# Nanobody contacts with a dockerin repeat protein

The target is a dockerin type I repeat-containing protein from Ruminococcus bromii, possibly just one domain of it. Its site is mostly helical, with hydrophobic side chains among polar and positively charged ones.

Target sequence: NNNNNNNNNCHDSSKTDNRAVNSDYIISDGMIYGIYSGETVADFKRKTSADAVYRTDGTVAKSGKLKTGFTAVIDSKTYVIAVCGDVTGEGNVNSRDVTLLHKYLCGNAELDGAYLKAADFNLDGEADNRDLVLISRQKN

Starting nanobody (VHH): EVQLVESGGGQVETGGSLRLSCQASGSTDPPLLFAWFRQRPGKEREFVATILWEGDEATYGSSVKGRFTISRDNAKSTVYLQMNSLKPEDTAVYYCYAIVDGDESWGQGTQVTVSS

Structure prediction before any mutation:
């Protein structure tokens, strides 16, 4: 399977305004990622046929923005959701996500699992300074 | 439009030090991020250091960590790169970089040459 190198990314649109509808989520290691910021729970459920989506506190999410750290149940399997650039799990991609990623890169914060995956904005398997720059370029 | 003007480059012997400066102008909004990149002879442009407009933390490329220090003066919209313990491998054009309102800007670059 070679889909890891197929140019799926959270692509910044600052120069071209060339946002593609991301219909090809990536499922690996118990996570679903490659999801644009702004995706809704309703659309996610429609695209994946998920039985349920849960917030981090365990309550059912039926509407609103999808956020990093939510979980989805699909065919009796549970996946953790990572939303591109939503490093904090707050749903928006803004300076707080940039600050948290920067602290992680400095060794002064911990990121793992879906939160680390959300930081991998160019989907190259690592969260590094290139991702910091890409996330910083996202317009609020 | 944001303009970035670098200064402080030059020639220095191995083990020496240089301090680069970069002043941003032409925007009423503060930058979110400053960074330094460099392009060594025959190589692609590579990351050197970042600092955010807010906060105390800095990030460094592995080849310069412990030797280079990025800092800023927000009142002057200026970022600095203190380069200590310089090696011939640090010979490069150093570029200032900033993101303001989601838009990136690059300086024209300043040459640093480290002689053996």
């Amino acid at each position: 399977n070679n889909n890891n190198n197929n140019n799926n990314n959270c692509h910044d649109s600052s120069k071209t305004d060339n946002r593609a509808v991301n219909s090809d989520y990536i499922i690996s290691d118990g996570m679903i990622y490659g999801i644009y910021s702004g995706e809704t729970v309703a659309d996610f459920k429609r695209k994946t046929s998920a039985d349920a989506v849960y917030r981090t506190d365990g309550t059912v999410a039926k509407s609103g923005k999808l956020k990093t750290g939510f979980t989805a149940v699909i065919d009796s399997k549970t996946y953790v959701i990572a939303v591109c650039g939503d490093v904090t799990g707050e749903g928006n991609v803004n300076s707080r996500d940039v600050t948290l990623l920067h602290k992680y890169l400095c060794g002064n914060a911990e990121l793992d699992g879906a939160y680390l995956k959300a930081a991998d904005f160019n989907l190259d398997g690592e969260a590094d300074n290139r991702d910091l720059v890409l996330i910083s370029r996202q317009k609020n | 439009e944001v303009q970035l003007v670098e200064s402080g480059g030059g020639q220095v012997e191995t083990g020496g030090s240089l301090r680069l400066s970069c002043q941003a102008s032409g925007s009423t909004d503060p930058p979110l991020l400053f960074a330094w990149f460099r392009q060594r002879p025959g190589k692609e442009r590579e990351f050197v250091a970042t600092i955010l407009w807010e906060g105390d933390e800095a990030t460094y490329g592995s080849s310069v960590k412990g030797r280079f220090t990025i800092s800023r003066d927000n009142a002057k919209s200026t970022v600095y790169l203190q380069m200590n313990s310089l090696k011939p491998e640090d010979t490069a054009v150093y570029y200032c970089y900033a993101i303001v309102d989601g838009d990136e800007s690059w300086g024209q670059g300043t040459q640093v040459t480290v002689s053996s």

Numbering is sequential along each chain, not by an antibody scheme. The site includes target V98, H102, L105, L132, S136 and R137 in helices, and N108 and K139 in loops. Below, "position" always refers to the binder, and residues written like H102 are the target's unless marked otherwise.

All structures and outcomes here are computed predictions, untested by experiment. Each candidate is made from the best design so far, the template, and compared with it.

## CDR2 and the charged edge

Problem 1. What follows from A to G at position 58 with T to S at position 59? In CDR2, the alanine grazes H102 and C106, while the threonine rests against H102 and L105.

Solution. The modelled interaction gets stronger, and both mutations enter the template. Glycine keeps the light contacts, and serine hydrogen-bonds to H102 and N129. Those bonds or glycine's flexibility may help, but neither mutation is tested alone.

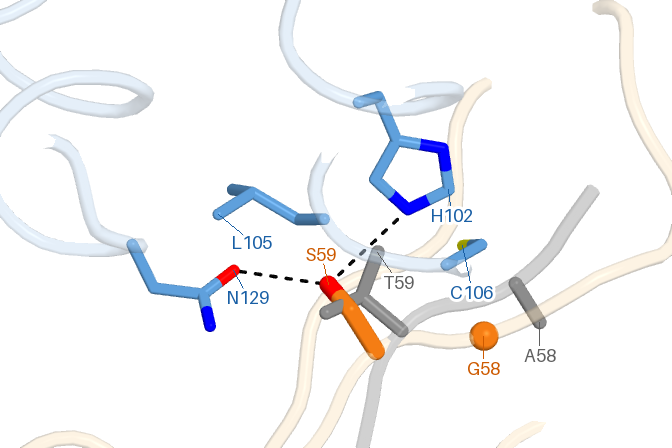
T to S at position 59 and A to G at position 58, with old side chains gray, new ones orange, and target H102, L105, C106 and N129 blue. Each close-up shows one of several predicted models, with close polar atoms joined by dashes; the text follows the consensus of the predictions, so the two can differ.

Problem 2. A CDR3 glutamate lies against R137 and forms a salt bridge with it. What does E to D at position 104 do?

Solution. The modelled interaction is about the same, so the template stays. The shorter aspartate loses the packing but keeps the bridge, suggesting that charge matters more than length.

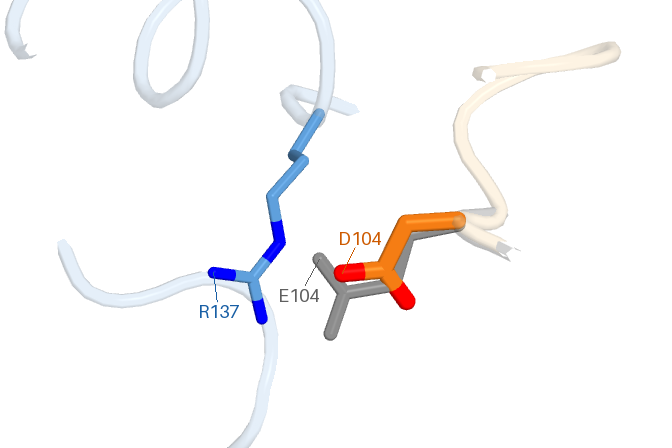
E to D at position 104, beside target R137.

## CDR1 and CDR3 along the helices

Problem 3. How does L to Q at position 32 with L to V at position 52 fare? The first leucine contacts V98 and S136, the second T99 and H102.

Solution. The modelled interaction weakens. Glutamine only brushes S136, and valine reaches H102 but not T99. Lost nonpolar contact at either position could be responsible.

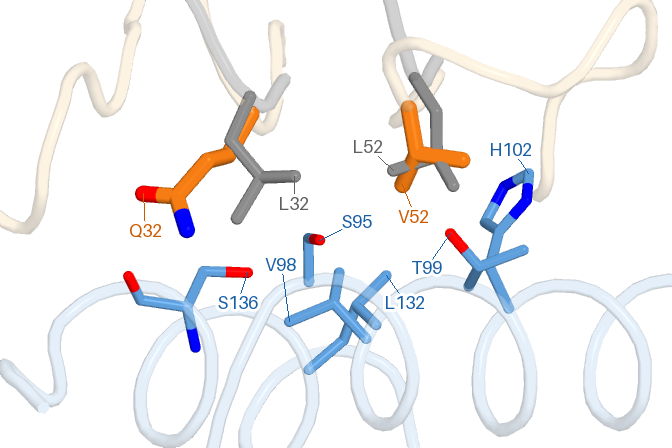
L to Q at position 32 and L to V at position 52, with target V98, T99, H102 and S136.

Problem 4. What about G to V at position 102 with E to R at position 104? The glycine skims S136, R137 and K139, and the glutamate pairs with R137.

Solution. The modelled interaction gets far weaker, with no reliable placement of the binder. Arginine may repel this positive patch, or valine may strain the loop.

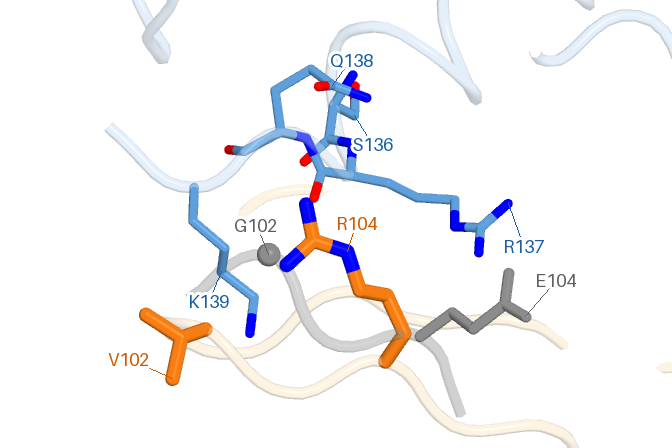
G to V at position 102 and E to R at position 104, laid onto the template's pose near target R137 and K139.

Problem 5. A candidate combines L to A at position 32 and Y to D at position 97. The leucine meets V98 and S136, and the tyrosine covers V133. What happens?

Solution. A much weaker modelled interaction results, and the binding geometry is uncertain. Both mutations shrink side chains that probably shield the target's valines from water.

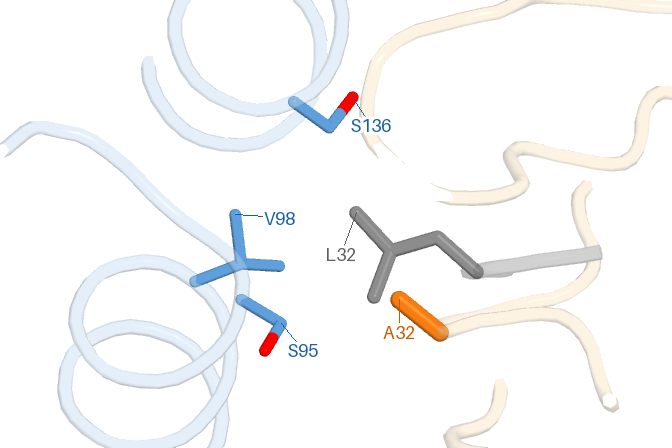
L to A at position 32, with target S95, V98 and S136.

Problem 6. What comes of Y to F at position 97 with D to T at position 103? The tyrosine contacts V133, and the aspartate forms a salt bridge with K139.

Solution. This pair weakens the modelled interaction. Phenylalanine still covers V133, threonine hydrogen-bonds to K139, and binder S59 loses its bond to H102. The missing charge pair is a plausible cause, though the tyrosine's hydroxyl may also matter.

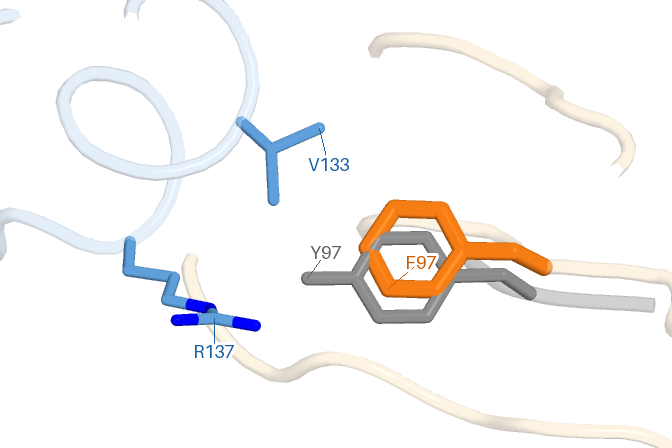
Y to F at position 97, with target V133 and R137.

Problem 7. In the template, a CDR3 isoleucine sits against S136. What does I to V at position 99 change?

Solution. The modelled interaction strengthens, and valine joins the template. It contacts both S136 and R137, while binder L33 gains contact with S136. Removing one carbon may let the loops settle closer to the helix.

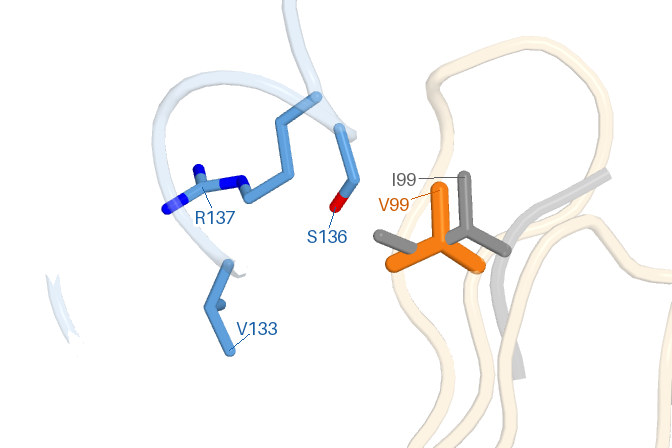
I to V at position 99, with target V133, S136 and R137.

Problem 8. That valine now touches S136 and R137. What follows from V to K at position 99?

Solution. The modelled interaction becomes far weaker, and no dependable pose emerges. A long, positive lysine probably fits poorly in a tight spot beside R137.

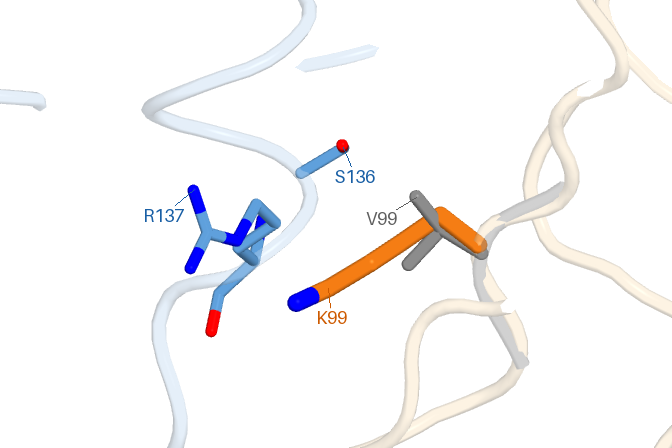
V to K at position 99, laid onto the template's pose near target S136 and R137.

## Both flanks of the site

Problem 9. How does G to Y at position 58 with Y to K at position 97 fare? The glycine grazes H102 and C106, and the tyrosine lies on V133.

Solution. The modelled interaction weakens sharply, leaving the binder's placement unresolved. A ring may crowd position 58, and lysine may be a poor partner for hydrophobic V133.

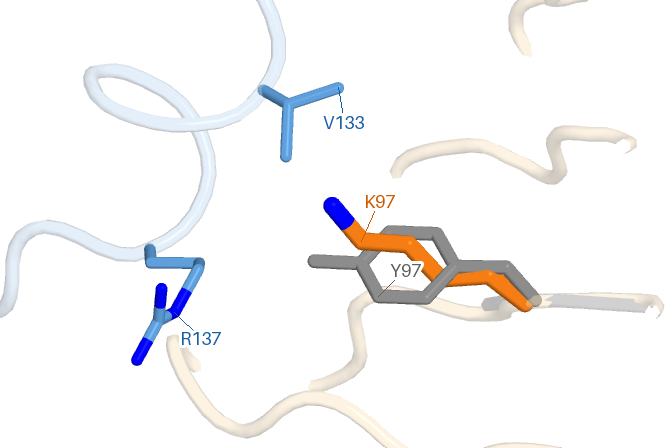
Y to K at position 97, laid onto the template's pose near target V133 and R137.

Problem 10. What about E to V at position 57 with D to W at position 103? The glutamate hydrogen-bonds to N108, and the aspartate pairs with K139.

Solution. The modelled interaction is much weaker. Valine rests on C106 and tryptophan on K139. Binder T50 gains a hydrogen bond to N129, while binder S59 loses its bond to H102. The new packing apparently cannot replace the polar pairings.

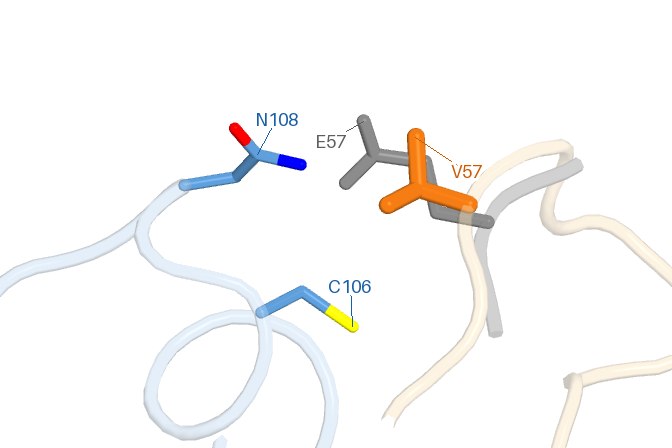
E to V at position 57, with target C106 and N108.

Problem 11. A CDR1 leucine leans on S136. What does L to H at position 33 do?

Solution. This mutation alone makes the modelled interaction far weaker. There is no trustworthy pose to explain it, but a polar ring may suit this spot less well than leucine.

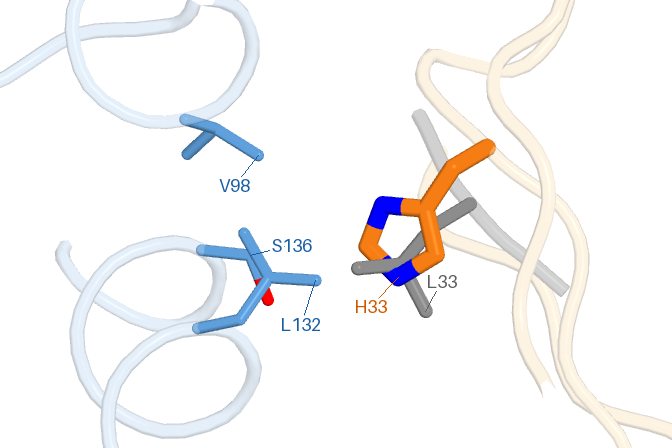
L to H at position 33, with target V98, L132 and S136.

Problem 12. What follows from D to S at position 101 with D to G at position 103? The first aspartate only brushes K139, while the second forms a salt bridge with it.

Solution. The modelled interaction weakens greatly. Neither new residue keeps a lasting target contact. Binder L33 also loses S136, binder V99 loses R137, and binder S59 loses its bond to H102. Removing the negative charges may loosen the wider interface.

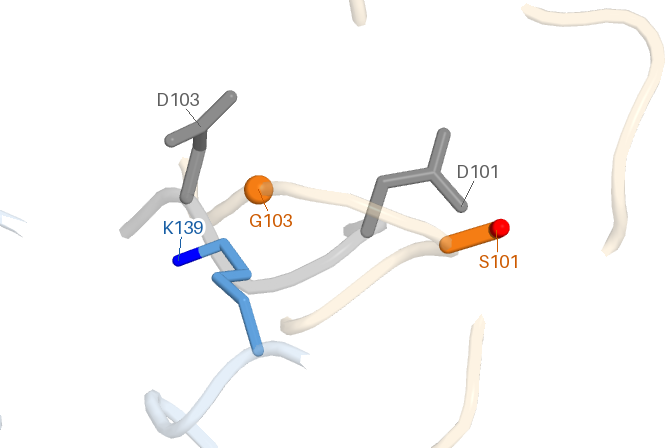
D to S at position 101 and D to G at position 103, beside target K139.

## Around target H102 and S136

Problem 13. A CDR2 serine hydrogen-bonds to H102 and N129. What comes of S to M at position 59?

Solution. The modelled interaction holds roughly steady, and the template keeps serine. Methionine lies against L105, C106 and N129, while binder L33 loses S136 and binder T50 loses L132. Its packing seems to offset the lost bonds and contacts.

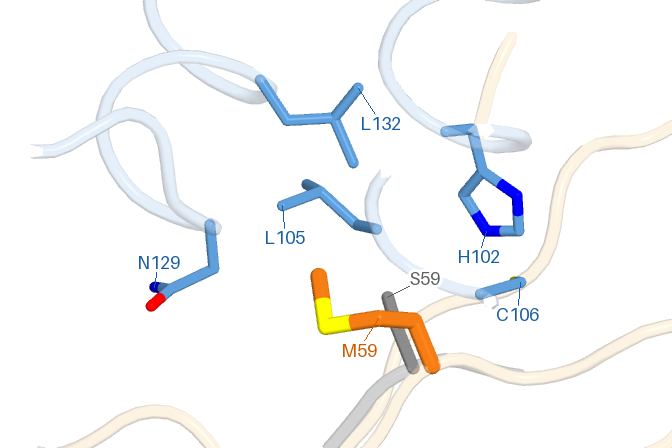
S to M at position 59, with target H102, L105, C106, N129 and L132.

Problem 14. What if S to M at position 59 comes with E to Y at position 104? The serine bonds to H102 and N129, and the glutamate pairs with R137.

Solution. Now the modelled interaction gets far weaker. The methionine's contact changes recur, tyrosine touches R137 without a salt bridge, and binder V99 loses R137. Since methionine alone changes little, replacing the acid is the likely cause.

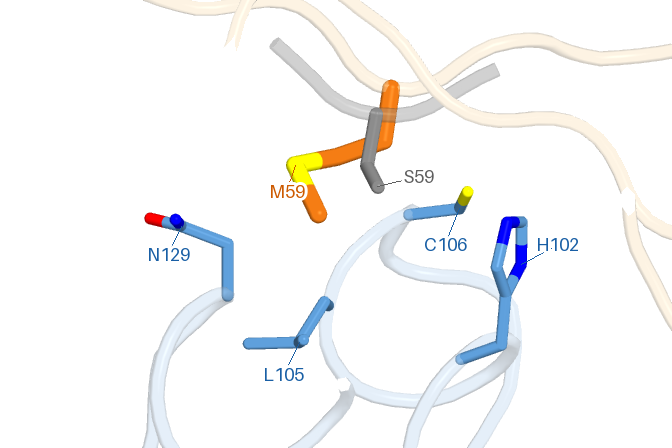
S to M at position 59, with target H102, L105, C106 and N129.

Problem 15. How does L to Y at position 33 with V to Y at position 99 fare? Both old residues contact S136, and the valine also meets R137.

Solution. A far weaker modelled interaction follows. Binder Y33 contacts V98, H102, L132 and S136, and both tyrosines hydrogen-bond to S136, binder Y99 through the target's backbone. H102 now bonds to binder T50 and the backbone of binder L52 instead of binder S59. Binder L32 loses S136, and binder T50 loses L132. The added contacts do not explain the result, though the bulky rings may distort the fit.

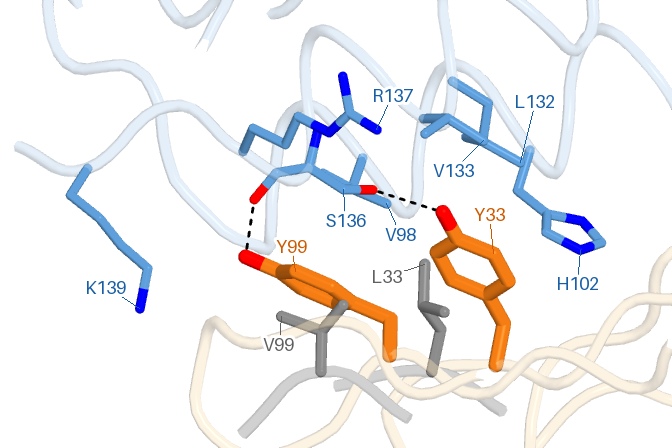
L to Y at position 33 and V to Y at position 99, with target V98, H102, L132, S136 and R137.

Problem 16. A CDR2 glycine lightly touches H102 and C106. What does G to T at position 58 do?

Solution. The modelled interaction becomes much weaker, without a convincing pose. Branched threonine may lack room or disfavor a backbone shape that glycine allows.

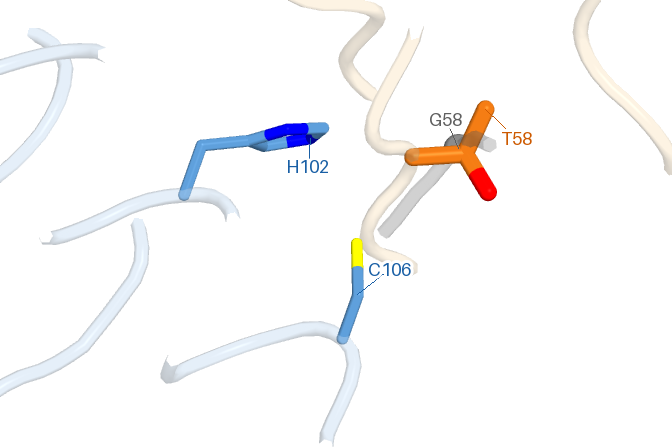
G to T at position 58, laid onto the template's pose near target H102 and C106.

Problem 17. What about L to D at position 32 with I to Q at position 51? The leucine covers S95, V98 and S136, and the isoleucine just reaches H102.

Solution. The modelled interaction gets weaker. Aspartate only grazes S136, glutamine makes no persistent contact, and binder L33 loses S136. Uncovering V98 may contribute, though the mutations are not separated.

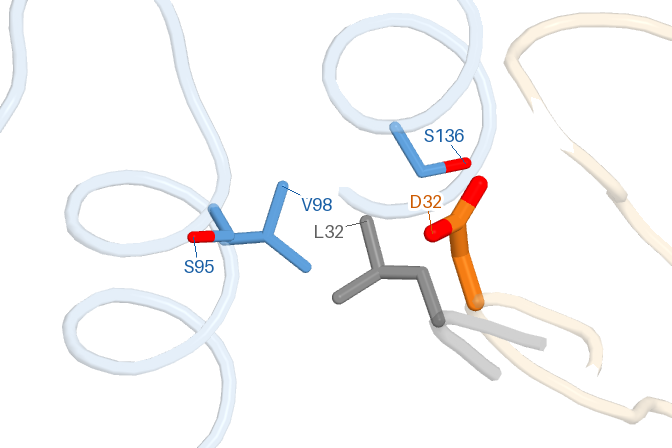
L to D at position 32, with target S95, V98 and S136.

## The whole interface

The best design is candidate 7, carrying A to G at position 58, T to S at position 59 and I to V at position 99. Its modelled interaction is far stronger than the starting design's, and its interface is predicted with moderate confidence.

Final sequence: EVQLVESGGGQVETGGSLRLSCQASGSTDPPLLFAWFRQRPGKEREFVATILWEGDEGSYGSSVKGRFTISRDNAKSTVYLQMNSLKPEDTAVYYCYAVVDGDESWGQGTQVTVSS

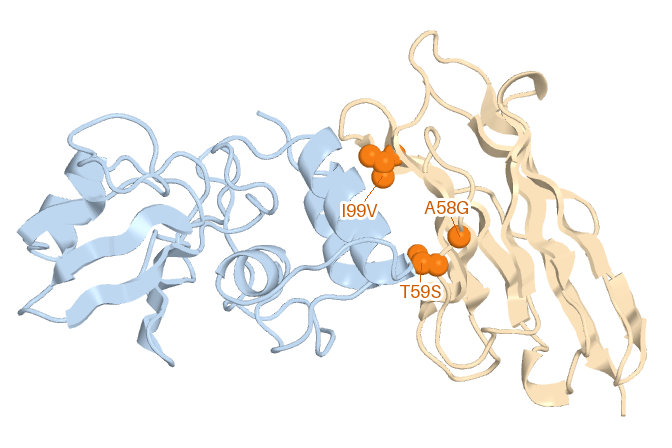
The final complex, with the target pale blue, the binder pale orange and side chains that differ from the start as orange spheres.

The predictions favor acids facing the target's positive edge: aspartate at position 103 for K139, and glutamate or aspartate at position 104 for R137. Along the helices, they favor leucine at position 33 and compact valine at position 99. Leucines at positions 32 and 52 and an aromatic ring at position 97 also appear useful, although that evidence comes only from paired mutations.

In CDR2, the predictions favor glycine at position 58, while position 59 accepts either hydrogen-bonding serine or nonpolar methionine. They argue against removing the CDR3 acids, placing positive charge near R137, making the CDR1 leucines polar, or adding bulk at positions 33, 58 and 99.